Mutating a nanobody against an alkyl sulfatase C-terminal domain

The target was the alkyl sulfatase C-terminal domain-containing protein from Kocuria turfanensis.

Target sequence: MLAQLTPDQLFDALAVRVDGPRCWHEHLVLELDLTDTGARYRLELRNGVLTHTVAAPGARADAVLHLPAAALPRIAGTVADPAALTAAGVVVDGDVGAVGRLLAALEAPDPGFAIVTP

Starting nanobody, numbered sequentially along the chain: QVQLVESGGGLVQAGGSLRLSCAASGSNFRINAMGWYRQAPGKQRELVAVIYFEVYPKYADSVEGRSTISSDNAKNTVYLQLSSLKPEDTAVYYCNAVAQSLRTRAGPYEYWGQGTQVTVSS

None of these binders was made or assayed, so every structure and binding effect is a prediction.

1. The first candidate combined Ile31Glu in CDR1 with Phe53Pro in CDR2. The binder's Ile31 had grazed target Val96, while its Phe53 had nestled among target Leu85, Val96, Val99 and Leu103. In summary, the prediction was a setback, and the starting design remained the running best. Pro53 reached only target Gly97, and the binder moved, pulling its Arg30 off the target. Proline probably could not cover the hydrophobic patch as the phenyl ring had.

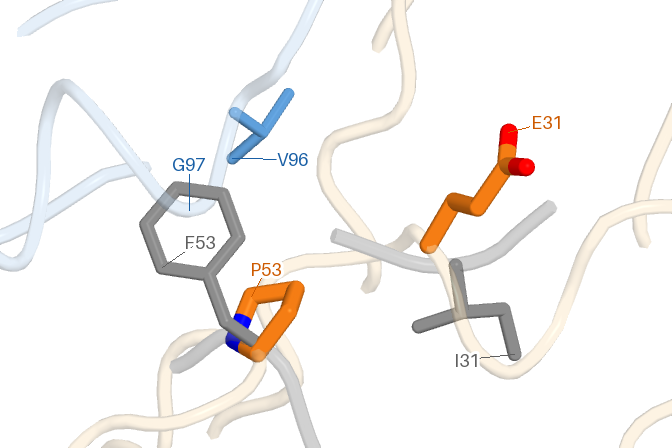
Phe53Pro and Ile31Glu near target Val96 and Gly97, with the old binder overlaid on the new pose, old side chains gray, new ones orange and target residues blue. Here and below, any dashes link polar atoms that lie close in one sampled model; the text follows the consensus of the predictions, so the two can differ.

2. Phe53Tyr and Tyr56Pro both altered CDR2, where Phe53 had covered the hydrophobic patch and Tyr56 had rested against target Leu103, Ala104 and Glu107. Placed in the running best, the pair seemed highly unfavorable to predicted binding and was dropped. No reliable complex emerged. Burying a hydroxyl among nonpolar side chains could have been costly, as could constraining the loop with proline.

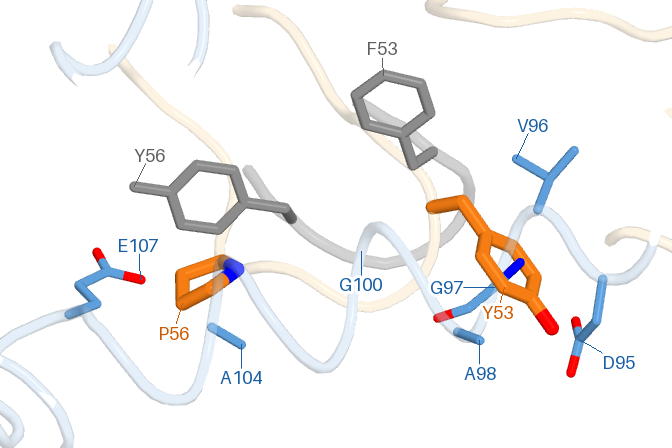
Phe53Tyr and Tyr56Pro overlaid on the earlier pose, near target Val96, Gly100, Ala104 and Glu107.

3. Next came Arg30Ile in CDR1 and Tyr109Asp in CDR3. Arg30 had hydrogen-bonded to the backbone of target Val92 and Gly94 and leaned on Val96; Tyr109 had only brushed target Thr86. Adding these mutations was expected to make binding about the same, so the running best stood. Ile30 kept the Val96 contact without the hydrogen bonds, and Asp109 stayed peripheral. Nonpolar contact may have been enough at position 30.

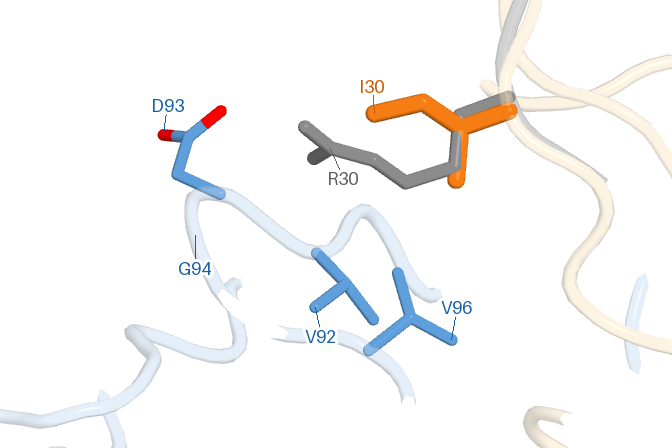
Arg30Ile beside target Val92, Asp93, Gly94 and Val96.

4. This candidate carried Tyr56Val and, in CDR3, Glu110Thr. Tyr56 had lain across target Leu103, Ala104 and Glu107, whereas Glu110 had skimmed target Pro82, Ala83 and Thr86. The computed verdict was a large setback, and neither was kept. The binder could not be placed with confidence. Valine may have been too short to reach the target helix, though Thr110 could also have contributed.

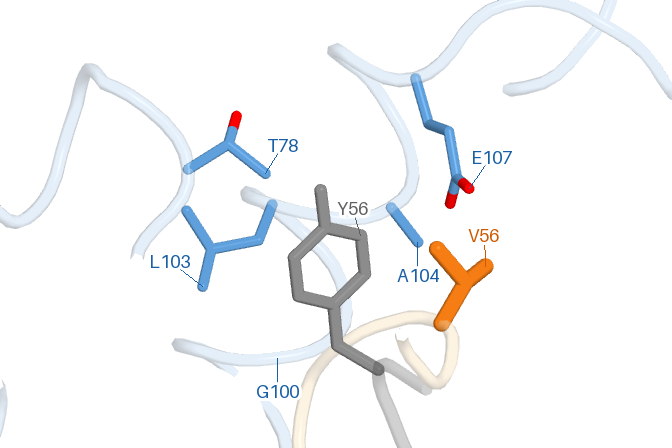
Tyr56Val overlaid on the earlier pose, near target Leu103, Ala104 and Glu107.

5. Gln100Ile and Arg105Lys changed CDR3. Gln100 had lain along target Val91 and Val92, hydrogen-bonding to the latter's backbone, and Arg105 had formed a hydrogen bond with target His66 and a salt bridge with Asp93. The pair appeared unfavorable to modelled binding and was discarded. In a shifted complex, Ile100 met only target Gly89, and Lys105 hardly reached Asp93. Isoleucine has no polar group to offer the target's strand, and lysine lacks arginine's reach, which may explain the loss.

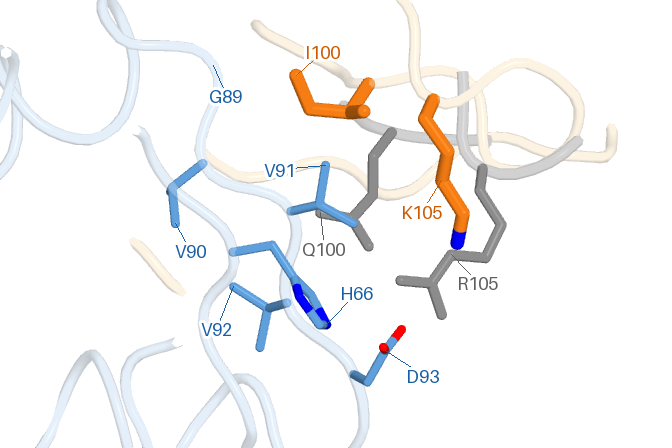
Gln100Ile and Arg105Lys near target His66, Gly89, Val91, Val92 and Asp93.

6. Tyr52Asn and Phe53Gly replaced neighboring CDR2 rings. Tyr52 had contacted target Val79, Ala80, Asp81 and Leu85, with a hydrogen bond to the Asp81 backbone, and Phe53 had filled the adjacent patch. Adding both was predicted to make binding much weaker, so the running best was unchanged. No dependable binding arrangement was found, plausibly because so much nonpolar surface had been removed at once.

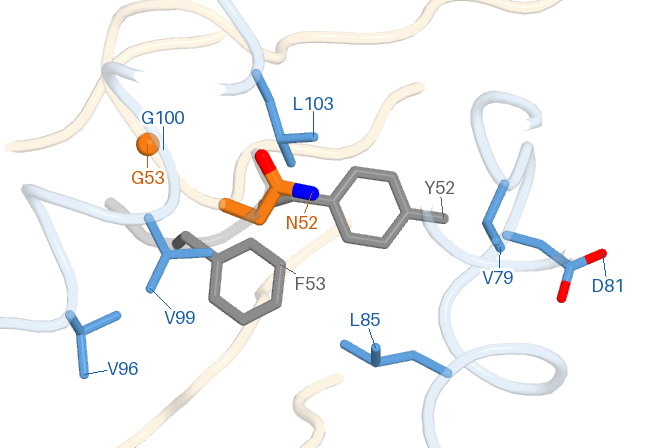
Tyr52Asn and Phe53Gly overlaid on the earlier pose, near target Val79, Asp81, Leu85, Val96 and Leu103.

7. Phe53Ser was paired with Tyr109Ser. Phe53 had sat among the target's leucines and valines, while Tyr109 had lightly touched target Thr86. The prediction amounted to a severe setback, and the pair was rejected. The structure was too uncertain to read contacts from. Since position 109 had accepted aspartate in candidate 3, a small polar serine at the hydrophobic patch was the likelier cause.

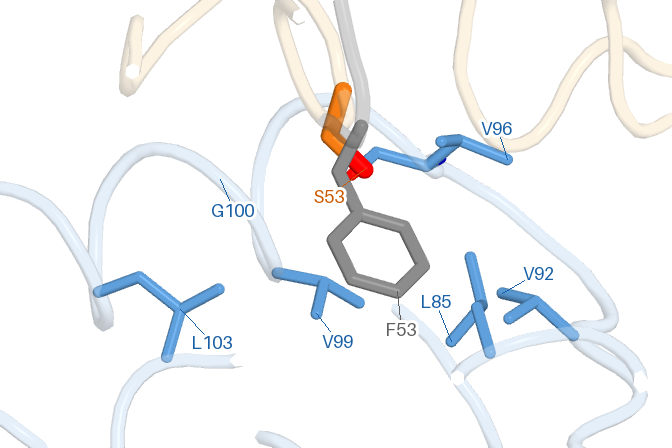
Phe53Ser overlaid on the earlier pose, near target Leu85, Val96, Val99 and Leu103.

8. Arg30Phe came with Pro108Ile in CDR3. Arg30 had bonded to the target backbone at Val92 and Gly94, and Pro108 had rested on target Gly89 and Val90. In the running best, they seemed strongly unfavorable to computed binding and were not retained. No trustworthy complex was obtained. A rigid ring at 30 or a bulkier residue at 108 may have fitted poorly, but their effects could not be separated.

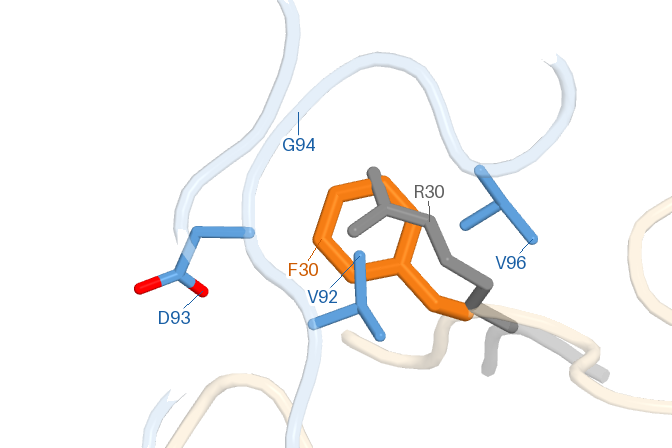
Arg30Phe beside target Val92, Asp93, Gly94 and Val96.

9. Pro108Thr and Tyr109Gln altered consecutive CDR3 residues, which had respectively pressed against target Gly89 and Val90 and grazed Thr86. Adding them was predicted to make binding tighter, and this candidate became the running best. Thr108 touched the target only lightly, and Gln109 had no lasting contact, so their own contacts did not explain the gain. The binder did resettle: its Asn32 hydrogen-bonded to the backbone of target Val90, and its Tyr52 moved onto target Pro82 and Ala83.

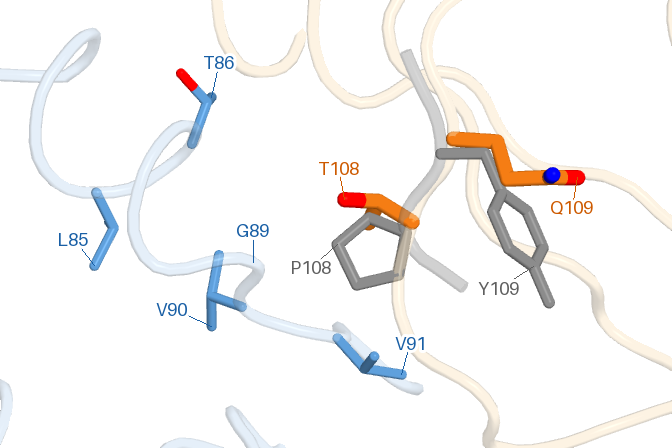
Pro108Thr and Tyr109Gln near target Thr86, Gly89 and Val90.

10. On this new background, Arg30Ser was combined with Tyr52Lys. Arg30 had still bonded to target Val92 and Gly94, and Tyr52 had covered target Pro82, Ala83 and Thr86. The modelled result was a major setback, leaving candidate 9 in place. The binder found no convincing position. Lysine probably put a charge against a largely nonpolar stretch of helix, and serine may have added to the cost.

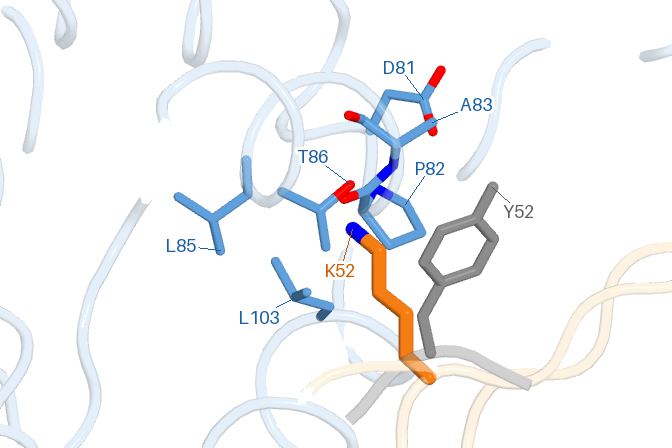
Tyr52Lys overlaid on the earlier pose, near target Asp81, Pro82, Ala83, Leu85 and Thr86.

11. Tyr56Trp and Gly107Leu enlarged a residue each in CDR2 and CDR3. Tyr56 had contacted target Pro82, Leu103 and Ala104, and Gly107 had brushed target Gly89 and Val91. Together they appeared unfavorable to predicted binding and were set aside. Trp56 met target Leu103 and Glu107, while Leu107 made no consistent contact. The added bulk may have displaced the binder, whose Arg30 and Asn32 lost their hydrogen bonds to target Gly94 and Val90.

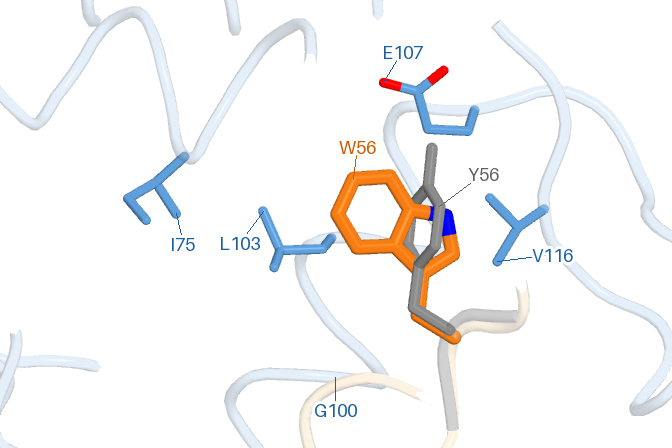
Tyr56Trp near target Leu103 and Glu107, with the old binder overlaid on the new pose.

12. Arg30Pro and Lys58Gln each removed a positive charge. Arg30 had held the target backbone at Val92 and Gly94, and Lys58 in CDR2 had formed a salt bridge with target Asp81. Adding these was expected to make binding weaker, so candidate 9 stayed. The nanobody docked differently, with Pro30 disengaged and Gln58 hydrogen-bonded to target Arg42. Losing anchors in two loops together probably undermined the earlier orientation.

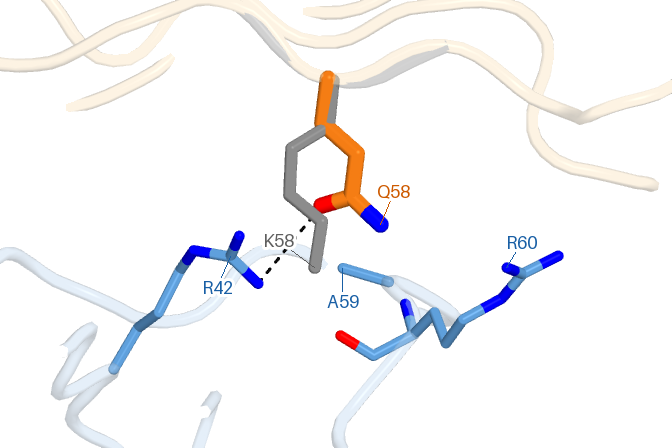
Lys58Gln near target Arg42, Ala59 and Arg60, with the old binder overlaid on the new pose.

13. Tyr52Ile and Tyr56Ile swapped CDR2 rings for branched aliphatic chains. Tyr52 had lain on target Pro82, Ala83 and Thr86, and Tyr56 on target Pro82, Leu103 and Ala104. In summary, the change was predicted to be roughly neutral and was not adopted. After some repositioning, Ile52 met target Ala80, and Ile56 met target Gly100 and Leu103. Neither position seemed to require a ring, given enough nonpolar bulk.

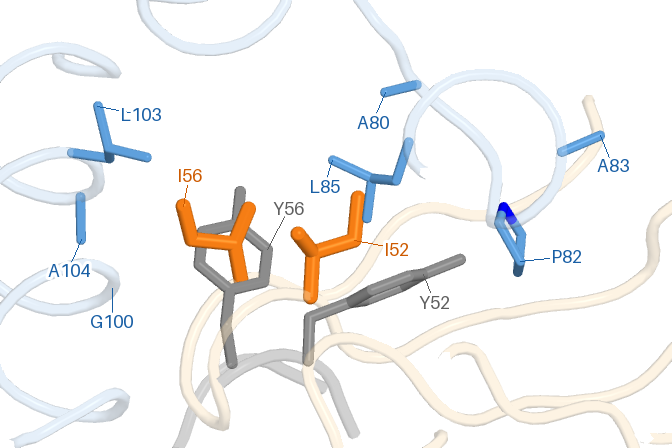
Tyr52Ile and Tyr56Ile near target Ala80, Pro82, Gly100 and Leu103.

14. Arg30Ser returned, now with Glu54Asp in CDR2. Arg30 had contacted target Val92, Gly94 and Val96. Glu54 had leaned on target Val96 and Gly97 and hydrogen-bonded to the Gly97 backbone, despite the nearby negative charge of target Asp95. The pair seemed unfavorable to modelled binding and was dropped. In a shifted complex, Ser30 engaged only target Val92, and Asp54 scarcely reached the target. Both shorter side chains apparently gave up useful contact with Val96.

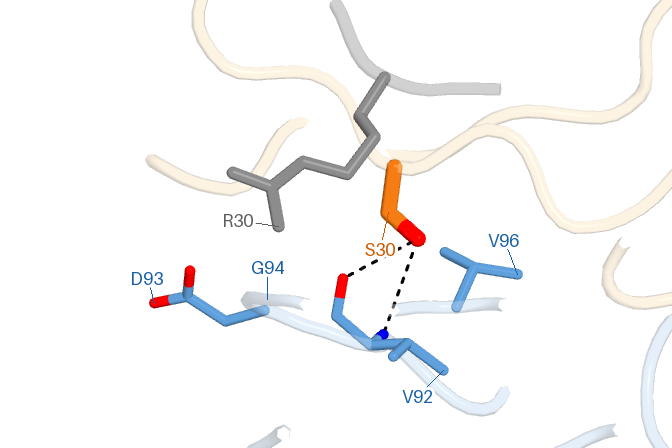
Arg30Ser beside target Val92, Asp93, Gly94 and Val96.

15. Asn32Leu in CDR1 accompanied Val55Thr in CDR2. Asn32 had hydrogen-bonded to the backbone of target Val90, and Val55 had rested against target Gly100 and Arg101. Adding both was predicted to make binding tighter, and they entered the running best. With the binder repositioned, Leu32 lay against target Val92. Thr55 kept valine's contacts and added hydrogen bonds to the backbone of target Gly97 and Arg101. Threonine offers a hydroxyl on a valine-like shape, which probably suited this helix, although Leu32 may have shared the credit.

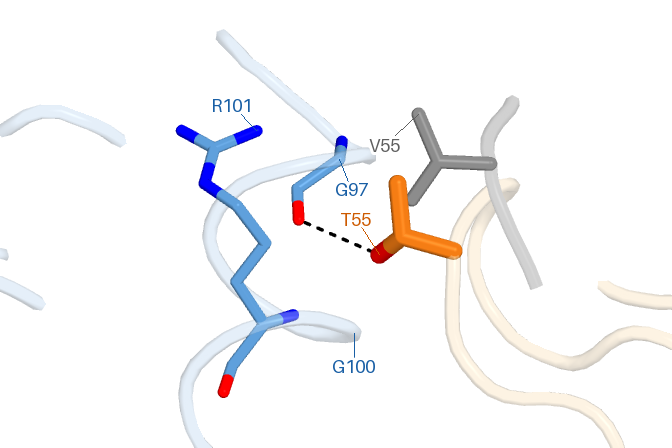
Val55Thr against target Gly97, Gly100 and Arg101.

16. Phe53Trp and Pro57Leu both changed CDR2. Phe53 had contacted target Leu85, Val92, Val96, Val99 and Leu103, while Pro57 had made no lasting contact. The computed outcome was a setback, so candidate 15 remained. Trp53 additionally reached target Ile75 and Gly100, and Leu57 grazed target Phe113 and Val116, but the binder's Glu54 lost its hydrogen bond to target Gly97. Wider contact did not ensure a better fit: the indole may have crowded the patch, or removing proline may have loosened the loop.

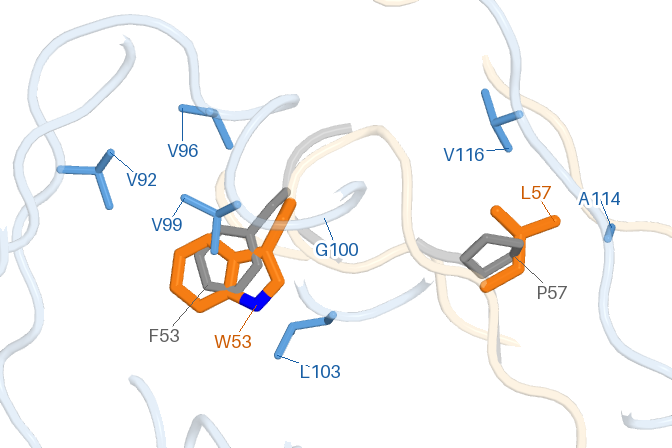
Phe53Trp and Pro57Leu near target Val92, Val96, Val99, Leu103 and Val116.

17. Tyr52Met was joined by Thr108Pro, which restored the original CDR3 residue. Tyr52 had hydrogen-bonded to the backbone of target Val79 and Asp81 and touched Pro82 and Leu85; Thr108 had skimmed target Leu85, Thr86 and Val90. The pair appeared favorable to predicted binding and was carried into the running best. Met52 kept the Pro82 and Leu85 contacts without the hydrogen bonds, and Pro108 sat firmly on target Thr86, Gly89 and Val90. Flexible methionine may have fitted the nonpolar surface well, and proline's closer contact may also have helped.

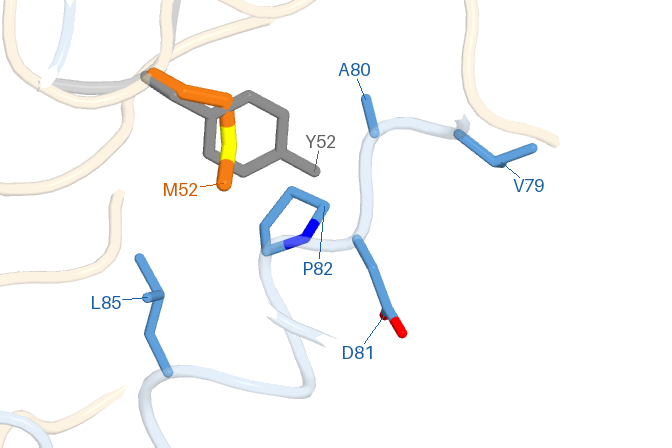
Tyr52Met near target Val79, Asp81, Pro82 and Leu85.

18. Glu54Gly was combined with the reversion Thr55Val. Glu54 had touched target Val96 while sitting near Asp95, and Thr55 had bonded to the backbone of target Gly97 and Arg101. Adding these was expected to make binding weaker, and candidate 17 was retained. Gly54 lost touch with the target, and Val55 contacted target Gly100 and Arg101 without hydrogen bonds. Any relief of charge repulsion was apparently outweighed by the lost interactions.

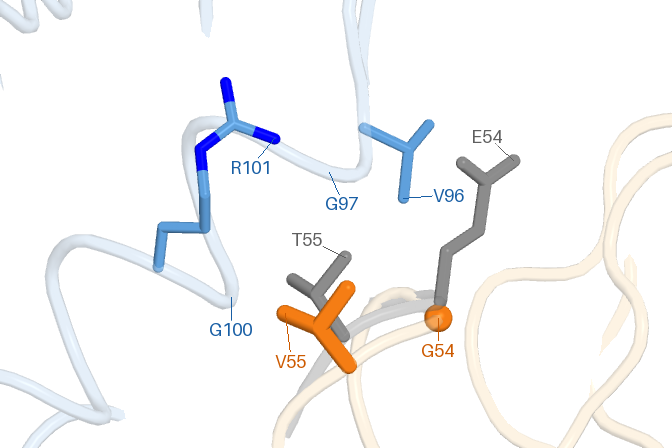
Glu54Gly and Thr55Val near target Val96, Gly97, Gly100 and Arg101.

19. Ile31Leu was paired with Met52Arg. Ile31 had only brushed target Val96, whereas Met52 had nestled against target Pro82 and Leu85. In summary, the prediction was a large setback, and neither was kept. No credible complex resulted. The swap at 31 was conservative, so the likelier cause was a charge on a nonpolar surface, as with lysine in candidate 10.

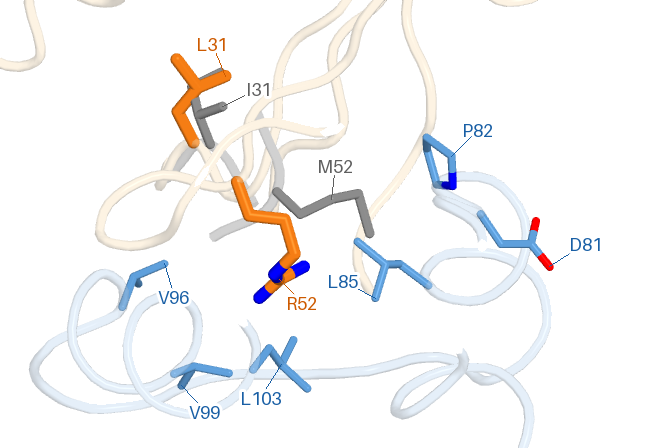
Ile31Leu and Met52Arg overlaid on the earlier pose, near target Pro82, Leu85 and Val96.

Candidate 17 was the best overall, with a confidently modelled interface and far better predicted binding than the start. It carried Asn32Leu, Tyr52Met, Val55Thr and Tyr109Gln.

Final sequence: QVQLVESGGGLVQAGGSLRLSCAASGSNFRILAMGWYRQAPGKQRELVAVIMFETYPKYADSVEGRSTISSDNAKNTVYLQLSSLKPEDTAVYYCNAVAQSLRTRAGPQEYWGQGTQVTVSS

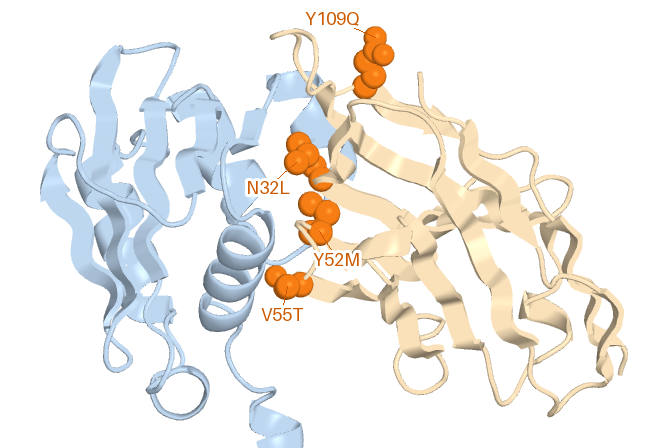
The final complex, with the target pale blue, the binder pale orange and side chains that differ from the start as orange spheres.

Because mutations always came in pairs, preferences at single positions remained inferences. The predictions favored a nonpolar CDR2 core against the target's helices. The binder's Phe53 covered target Leu85, Val96, Val99 and Leu103, and every candidate replacing it fared worse. Position 52 suited a hydrophobic chain such as methionine against target Pro82 and Leu85, while position 56 accepted tyrosine or isoleucine against target Leu103.

Around that core, the predictions favored hydrogen bonds to the target's backbone, from the binder's Thr55 to Gly97 and Arg101, and from its Gln100 and Arg30 to Val92, although isoleucine was tolerated at 30. The binder's Leu32 and Pro108 added nonpolar contact at target Val92 and Val90, respectively, and its Lys58 ended in a salt bridge with target Glu107. The changes to avoid, by these predictions, were polar or charged residues at binder position 52, any departure from phenylalanine at 53, shortening Glu54, and proline, valine or tryptophan at 56.